# Side-chain variation at the interface of a minibinder and a DUF86 domain-containing protein

The target was a DUF86 domain-containing protein, or possibly one domain of it: MKKRGYLIDILQTCELIVKHTQNISFDAFMKNQEKQAAIIYWIECNKMTGMRDVLIHNYADVDYHIVWKVATVDIPDLMEQIKQVLNDEFKH

The starting design was an 88-residue minibinder: SMHARIMKLFDQAFEAVKKLRNPNIKGSEVDEVEKAVKKHKKKAEEYFEEVKGYDGEERKFHEDNLNAVNELLEIAEERIERWKKENA

This is the structural model for those sequences.
Amino acid sequence: MKKRGYLIDILQTCELIVKHTQNISFDAFMKNQEKQAAIIYWIECNKMTGMRDVLIHNYADVDYHIVWKVATVDIPDLMEQIKQVLNDEFKH
Amino acid sequence: SMHARIMKLFDQAFEAVKKLRNPNIKGSEVDEVEKAVKKHKKKAEEYFEEVKGYDGEERKFHEDNLNAVNELLEIAEERIERWKKENA
């Protein structure tokens, strides 16, 4: 946890979101309020997304298409970028 | 917003690390990246002072994000120093 702990924490949150979205469809997500709440919570805990300000200040206006896009597109992309940076550290 | 500003700084730090991944990077490009990294570090220091105005979990959230930014900048600094040793 000492070195690069903040980047590793972000990566671990990304991995949780991916784990909990990889086996569900968007239609299943829209029908499952518990899954919606869990994904939103992990996105809010993920330090490097733009969704936090929107979710905190606009709960009544949550667009679940955007939540789904963040969880299934933006989060995997961020996860891969952090993985690349950390893997490069250990190759040399 | 403060979050948006920190996200932009995170992206800039990521770009610095990304440029240094090029094994054929030129000395002039390394100099440009080094100047950018110093600028980003100074901005991160400014943001650390600004977030002291937030309380509780919001302050912790911003500080953790800025610490992640600094981790990227430290990686960039280490790669620059390695480049300089190998090309001295």
């Amino acid at each position: 946890m000492k070195k690069r702990g903040y980047l590793i924490d972000i990566l671990q949150t990304c991995e949780l979101i991916v784990k909990h979205t990889q086996n569900i469809s968007f239609d299943a997500f829209m029908k499952n309020q518990e899954k919606q709440a869990a994904i939103i919570y992990w996105i809010e805990c993920n330090k490097m997304t733009g969704m936090r300000d929107v979710l905190i200040h606009n709960y009544a206006d949550v667009d679940y298409h955007i939540v789904w896009k963040v969880a299934t597109v933006d989060i995997p992309d961020l996860m891969e970028q952090i993985k690349q940076v950390l893997n490069d550290e250990f190759k040399h | 917003s403060m979050h948006a500003r920190i996200m932009k700084l995170f992206d800039q730090a990521f770009e610095a690390v990304k440029k240094l991944r090029n094994p054929n990077i030129k000395g002039s490009e390394v100099d440009e990246v080094e100047k950018a990294v110093k600028k980003h570090k100074k901005k991160a220091e400014e943001y650390f002072e600004e977030v002291k105005g937030y309380d509780g979990e919001e302050r912790k959230f911003h500080e953790d994000n800025l610490n992640a930014v600094n981790e990227l900048l430290e990686i960039a600094e280490e790669r620059i120093e390695r480049w300089k040793k190998e090309n001295a």

The site on the target combined nonpolar side chains, including Leu7, Met48, Leu78 and Val85, with charged ones such as Arg4, Lys47 and Asp88. Much of it was helical, although Arg4 and the stretch from Lys47 to Gly50 lay in loops. The binder faced it with helices 1 and 3.

All structures and binding outcomes described here were computed predictions, and none was measured experimentally. Each step mutated the best design so far, termed the template, and was compared with it.

## 1. p.Ala68Val

Ala68, on binder helix 3, rested against target Tyr6. Replacing it with valine was predicted to weaken binding, and alanine was retained. Valine also reached target Ile10 and Met48, but binder Phe10 lost its contact with target Leu7. The branched side chain may have crowded the neighbouring nonpolar packing.

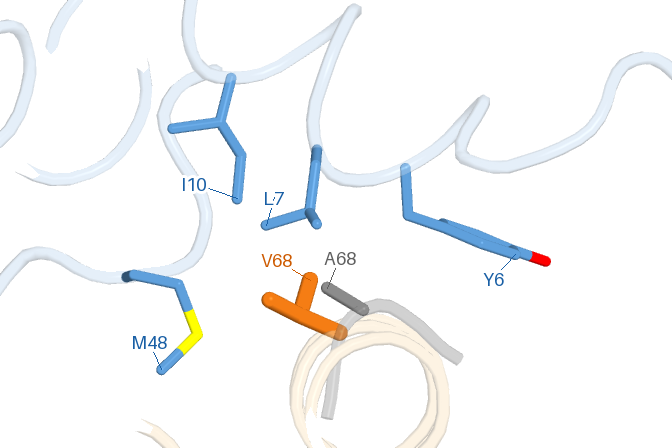
Binder p.Ala68Val, with the old side chain in gray, the new one in orange, and target Tyr6, Leu7, Ile10 and Met48 in blue. These views use one predicted model apiece and draw its polar contacts as dashes; the text follows the consensus of the predictions, so the two can differ.

## 2. p.His3Glu + p.Arg79Tyr

Binder His3, on helix 1, grazed target Lys47, while Arg79, on helix 3, only brushed target Val85, Asp88 and Glu89. The double mutant ranked higher and became the template.

Glu3 hydrogen-bonded to the backbone of target Gly50, Arg52 and Asp53, despite the like charge of Asp53, and binder Glu58 gained a salt bridge to target Arg52. Tyr79 remained peripheral. Engagement of the Arg52 region was a plausible cause, though this step did not separate the mutations.

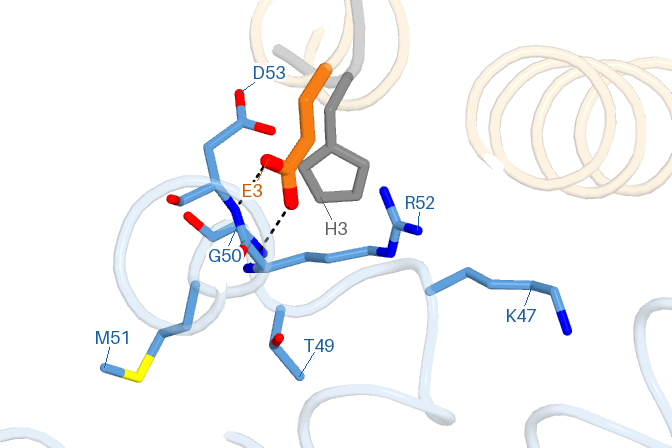
Binder p.His3Glu beside target Lys47 and Thr49 through Asp53.

## 3. p.Phe61Leu

Binder Phe61, on helix 3, lay against target Lys47 and Arg52. Leucine left predicted binding about the same and was not adopted. It touched only Lys47, and binder Glu3 lost its bonds to the target's Arg52 and Asp53 backbone. Neither those bonds nor the aromatic ring appeared essential.

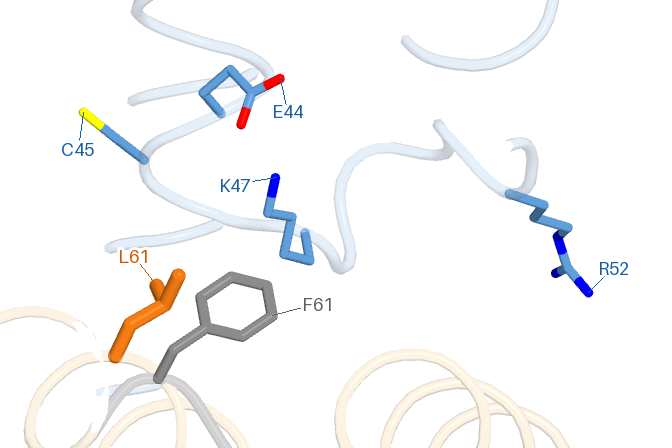
Binder p.Phe61Leu with target Glu44, Cys45, Lys47 and Arg52.

## 4. p.Glu74Asp

Binder Glu74, on helix 3, formed a salt bridge with target Arg4. Shortening it to aspartate made little predicted difference, so the template stood. Asp74 scarcely reached Arg4, while binder Glu78 gained a salt bridge to target Lys3, which may have compensated.

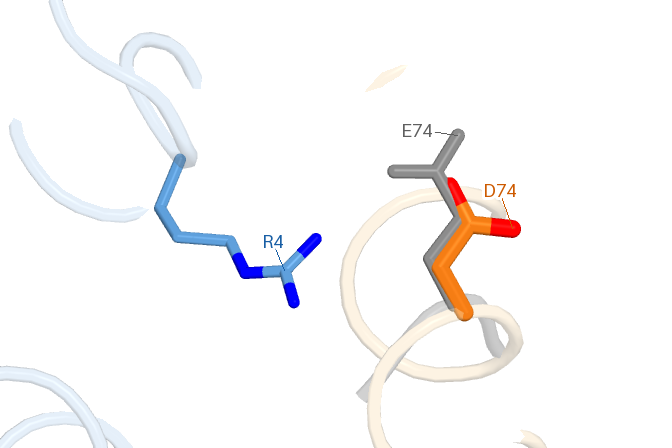
Binder p.Glu74Asp near target Arg4.

## 5. p.Met7Lys + p.Phe14Leu

On binder helix 1, Met7 contacted target Gly50, and Phe14 covered target Gln81, Ile82 and Val85. Together the mutations gave a predicted gain, and both were carried forward.

Lys7 lay against target Met48, as the hydrocarbon portion of a lysine can, while Leu14 kept only Gln81. Binder Phe10 now reached target Ile10, and binder Glu3 bonded to the backbone of target Met51. The helix may have settled more favorably, but neither mutation could be credited alone.

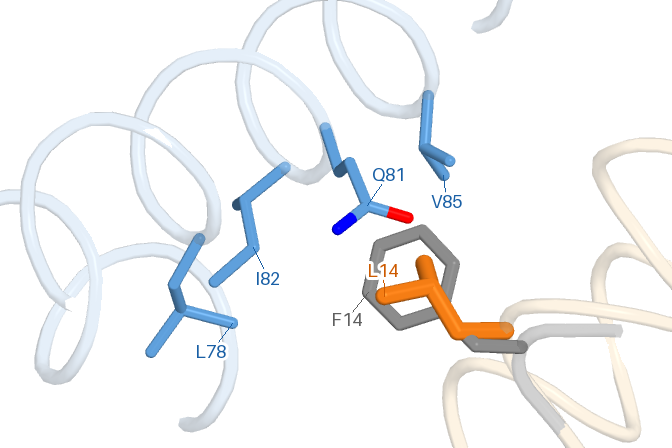
Binder p.Phe14Leu with target Leu78, Gln81, Ile82 and Val85.

## 6. p.Asn67Trp + p.Glu71Ile

On binder helix 3, Asn67 hydrogen-bonded to target Tyr6. Binder Glu71 lay against target Arg4, Tyr6 and Leu7 and bonded to the backbone of Gly5, Tyr6 and Leu7. The double mutant was a far poorer predicted binder and was discarded.

Both new side chains still touched Tyr6, but the hydrogen bonds were gone. Backbone amides at the start of a helix lack partners within it and suit a carboxylate, which isoleucine cannot imitate. Losing that arrangement probably mattered, although the tryptophan may also have contributed.

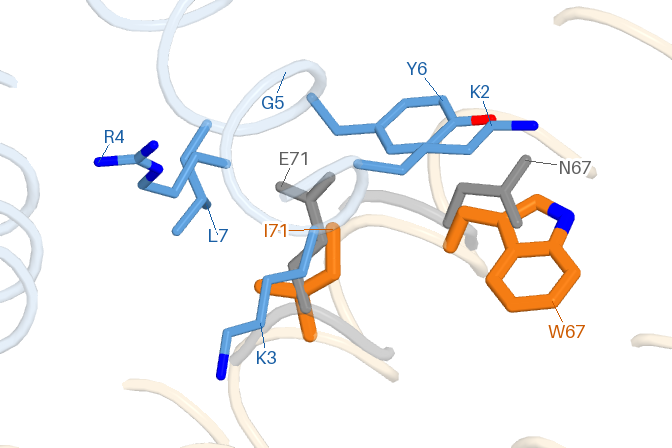
Binder p.Asn67Trp + p.Glu71Ile beside target Lys2 through Leu7.

## 7. p.Tyr79Arg

In the current template, binder Tyr79 hydrogen-bonded to target Asp88. Restoring arginine left the ranking essentially unchanged, and tyrosine stayed. Arg79 formed salt bridges with target Asp88 and Glu89 and bonded to the Val85 backbone, perhaps too near solvent to add much. This indifference pointed to Glu3 as the likelier source of the gain in step 2.

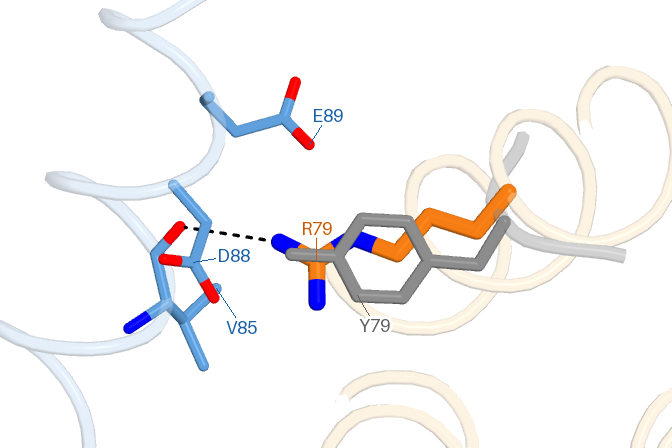
Binder p.Tyr79Arg with target Val85, Asp88 and Glu89.

## 8. p.Val33Ile

Val33, on binder helix 2, had no persistent contact with the target. The isoleucine variant ranked level with the template and was not kept. Ile33 likewise stayed out of the interface, which probably explained why an extra carbon had so little effect.

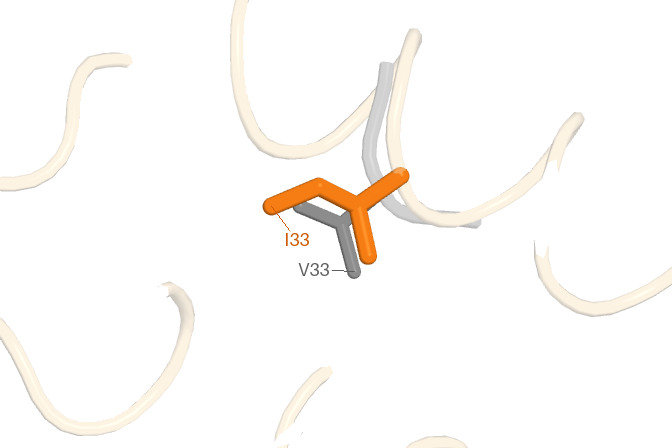
Binder p.Val33Ile, with no target residue near enough to be drawn.

## 9. p.Phe61Leu

Binder Phe61, still against target Lys47 and Arg52, was changed to leucine in the template that now carried Lys7 and Leu14. The prediction was again neutral, and phenylalanine remained. Leu61 touched only Lys47, and binder Asp64 lost its packing and salt bridge with that target lysine, suggesting that these too were dispensable.

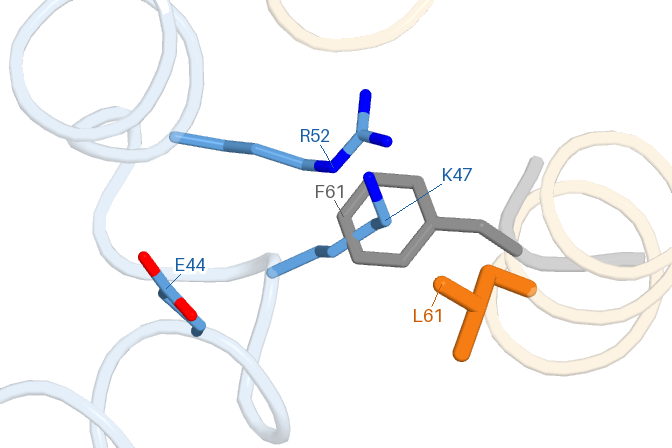
Binder p.Phe61Leu near target Glu44, Lys47 and Arg52.

## 10. p.Asn65Asp + p.Ala68Ile

Binder Asn65, on helix 3, touched target Lys47 and Met48 and bonded to the Lys47 backbone, while binder Ala68 met target Tyr6. The pair of mutations was expected to hurt binding and was dropped.

Asp65 kept the packing but, lacking an amide donor, lost the hydrogen bond. Ile68 spread onto target Ile10, Lys47 and Met48, while binder Phe10 lost target Leu7 and Ile10. This resembled the crowding inferred in step 1, although either mutation could have been responsible.

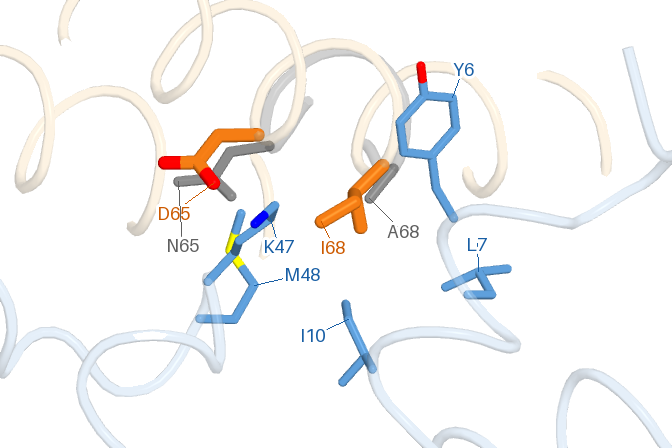
Binder p.Asn65Asp + p.Ala68Ile with target Tyr6, Leu7, Ile10, Lys47 and Met48.

## 11. p.Ile75Asn

Binder Ile75, on helix 3, sat against target Arg4, Val85 and Glu89. Asparagine produced a large predicted loss, and isoleucine was retained. Asn75 made only glancing contact with target Arg4, Leu7, Val85 and Phe90. A small polar amide was probably a poor substitute for nonpolar bulk between Val85 and the stem of Arg4.

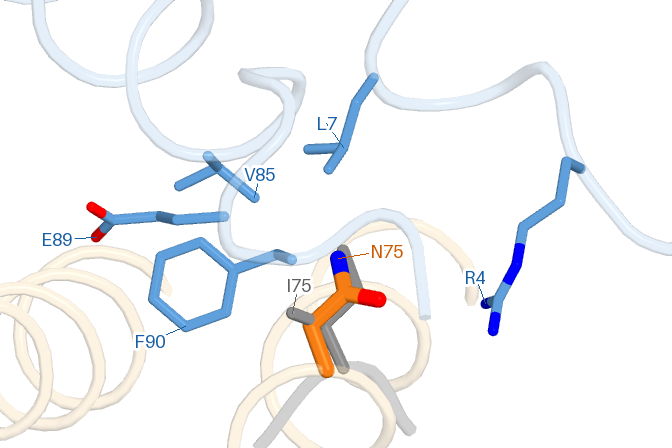
Binder p.Ile75Asn among target Arg4, Leu7, Val85, Glu89 and Phe90.

## 12. p.Leu14Phe + p.Ala68Val

Binder Leu14 touched target Gln81, and binder Ala68 touched target Tyr6. The variant with both enlarged ranked lower and was set aside. Phe14 recovered target Ile82 and Val85, and Val68 added target Leu7, Ile10 and Met48, yet binder Phe10 again lost Leu7 and Ile10. Bulk at position 68 seemed to displace more useful packing, although the reversal at position 14 may have shared the cost.

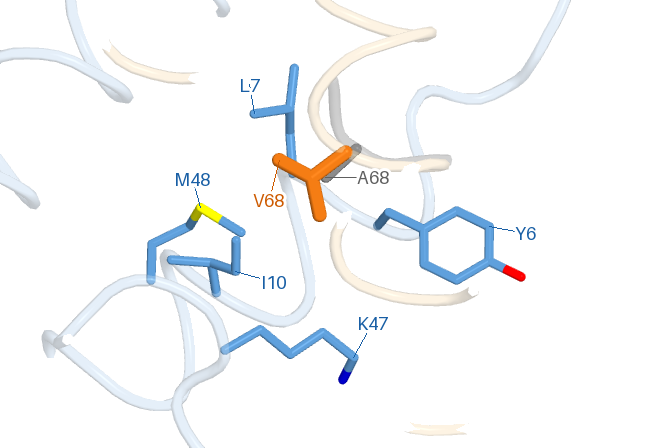
Binder p.Ala68Val with target Tyr6, Leu7, Ile10, Lys47 and Met48.

## 13. p.Glu3Gln + p.Glu78Leu

Binder Glu3 bonded to the backbone of target Met51, Arg52 and Asp53. Binder Glu78, on helix 3, paired with target Arg4 while lying near the like-charged Glu89. Neutralizing both was predicted to weaken binding greatly, and the template was unchanged.

Gln3 touched target Gly50 and Arg52 without the backbone bonds, and Leu78 hardly met Arg4. Removing an acid beside each of these target arginines plausibly explained the loss, though the separate shares were unknown.

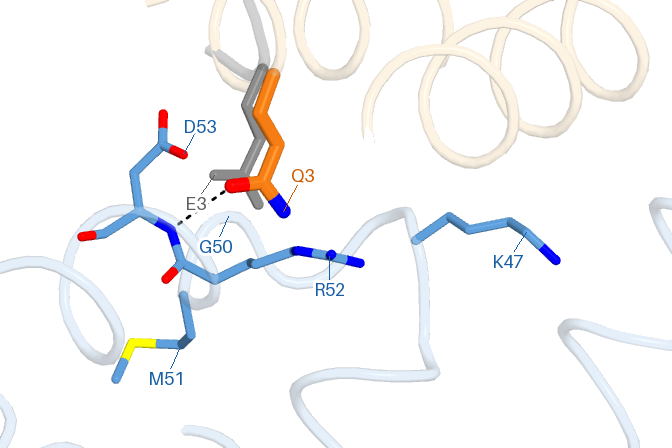
Binder p.Glu3Gln beside target Lys47 and Gly50 through Asp53.

## 14. p.Asn65Gln

Binder Asn65, which bonded to the target's Lys47 backbone and touched Lys47 and Met48, was lengthened by a methylene group. This was predicted to strengthen binding, and the variant became the template.

Gln65 had the same partners as asparagine. Elsewhere, binder Arg82 reached target His92, and binder Ala68 parted from target Tyr6. These contacts did not clearly explain the gain.

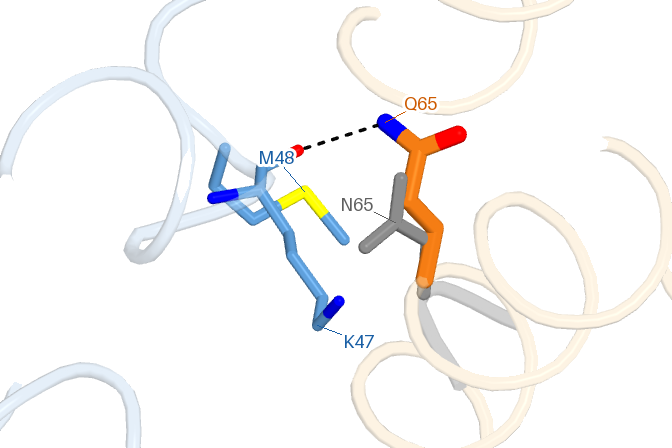
Binder p.Asn65Gln with target Lys47 and Met48.

## 15. p.Glu74Asp

Binder Glu74, still paired with target Arg4, was shortened in the Gln65 template. The variant ranked about equally and was not adopted. Asp74 lost the salt bridge, and binder Arg82 left target His92. No replacement bridge appeared this time, suggesting that the one from position 74 contributed little.

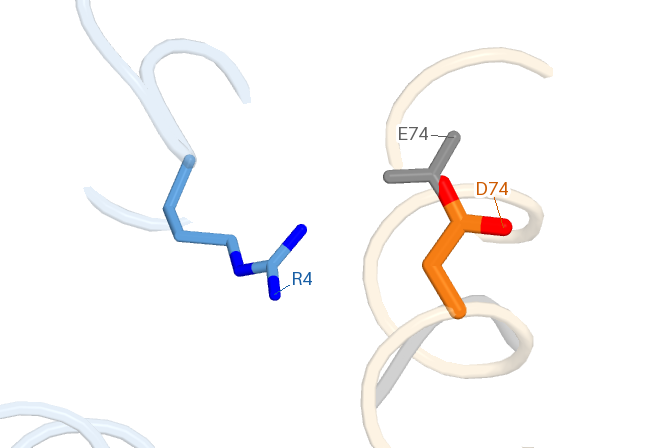
Binder p.Glu74Asp beside target Arg4.

## 16. p.Glu3Ser + p.Phe61Glu

Binder Glu3 engaged the target from Gly50 to Asp53, and binder Phe61 rested on target Lys47 and Arg52. Mutating both gave a predicted loss, so neither change was kept.

Ser3 only skimmed Arg52 and Asp53. Glu61 retained Lys47 and formed a salt bridge with Arg52, while binder Glu58 lost its own bridge to that arginine. The new acid may merely have exchanged one ion pair for another, leaving the loss of Glu3 uncompensated.

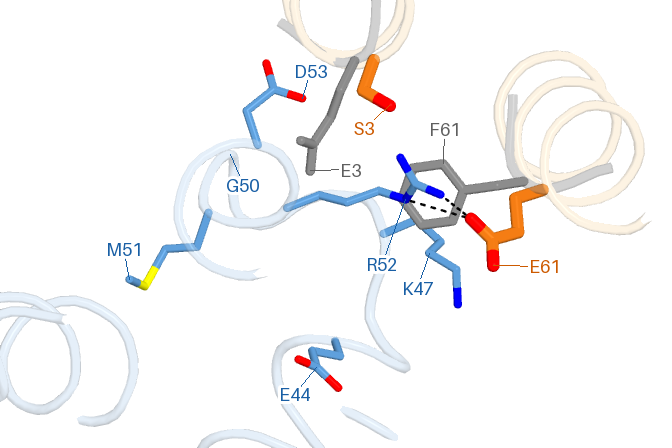
Binder p.Glu3Ser + p.Phe61Glu with target Glu44, Lys47 and Gly50 through Asp53.

## 17. p.Gln65Ser

Binder Gln65 contacted target Lys47 and Met48 and bonded to the Lys47 backbone. Serine was a comparable predicted binder, and glutamine stayed. Ser65 lost the hydrogen bond and most of the packing, so neither seemed necessary, and the advantage of glutamine over asparagine remained unexplained.

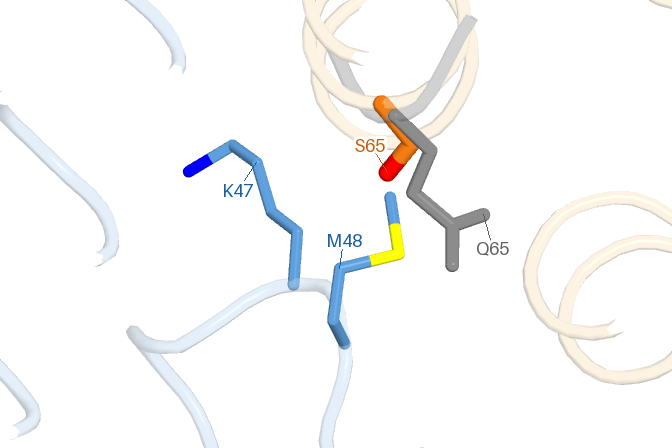
Binder p.Gln65Ser near target Lys47 and Met48.

## 18. p.Glu3Asp

Binder Glu3, bonded to the backbone of target Met51, Arg52 and Asp53, was shortened with its charge preserved. Predicted binding hardly moved, and the template stood. Asp3 still lay against Arg52 but made none of those bonds. Read alongside steps 13 and 16, this suggested that negative charge mattered more than backbone bonding, although both of those steps included a second mutation.

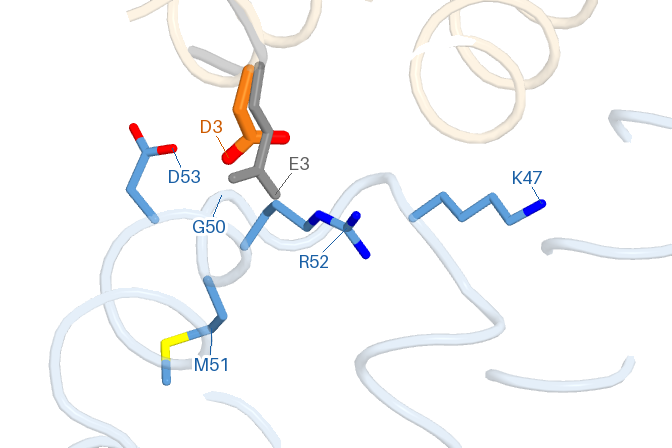
Binder p.Glu3Asp beside target Lys47 and Gly50 through Asp53.

## 19. p.Phe61Gln + p.Asp64Trp

On binder helix 3, Phe61 touched target Lys47 and Arg52, while Asp64 touched target Tyr6 and formed a salt bridge with Lys47. The double mutant ranked lower and was not carried forward.

Gln61 kept the same neighbours. Trp64 additionally reached target Asp9 and Ile10 but gave up the salt bridge, and binder Glu3 lost its bond to target Met51. Since similar losses had been tolerated before, the bulk of tryptophan or the polarity of glutamine may have been the greater problem.

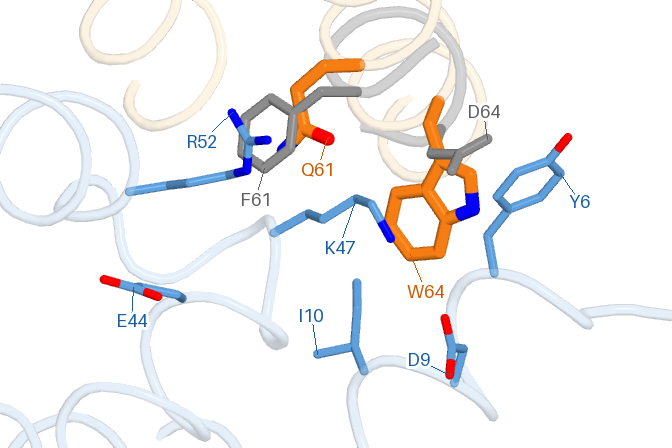
Binder p.Phe61Gln + p.Asp64Trp with target Tyr6, Asp9, Ile10, Glu44, Lys47 and Arg52.

## The resulting design and the target's preferences

The best design was the template from step 14, a far better predicted binder than the start, with a confidently modelled interface. It carried p.His3Glu + p.Met7Lys + p.Phe14Leu + p.Asn65Gln + p.Arg79Tyr.

Its sequence was: SMEARIKKLFDQALEAVKKLRNPNIKGSEVDEVEKAVKKHKKKAEEYFEEVKGYDGEERKFHEDQLNAVNELLEIAEEYIERWKKENA

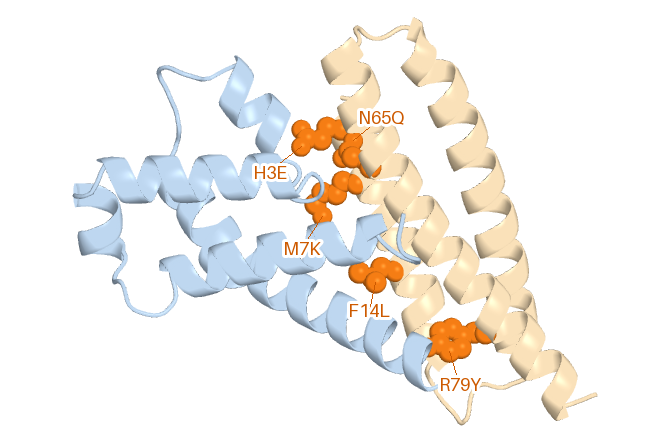
The whole final complex, with the target in pale blue, the binder in pale orange and side chains that differ from the start as orange spheres.

The predictions favored a nonpolar centre, with binder Ile75 against target Arg4 and Val85, and binder Phe10 against target Leu7, Ile10, Met48 and Leu78. Phe10 was never mutated, but it lost packing in every variant that enlarged binder Ala68, and all of those ranked lower.

Around this centre, they favored an acid at binder position 3 near target Arg52, binder Asn67 and Glu71 hydrogen-bonding around target Tyr6, and binder Glu78 beside target Arg4. That evidence came largely from paired mutations, as did the preference for Lys7 with Leu14. Binder position 65 did best with glutamine or serine, while position 61 accepted phenylalanine or leucine, position 74 either acid, and position 79 tyrosine or arginine.

The changes to avoid, according to the predictions, were branched bulk at binder position 68, a small polar residue at 75, nonpolar replacement of both 67 and 71, and neutralizing 3 and 78 together. Polar residues at 61 also fared poorly in the combinations tried. Side chains that suited the local space and chemistry were favored over those that simply touched more of the target.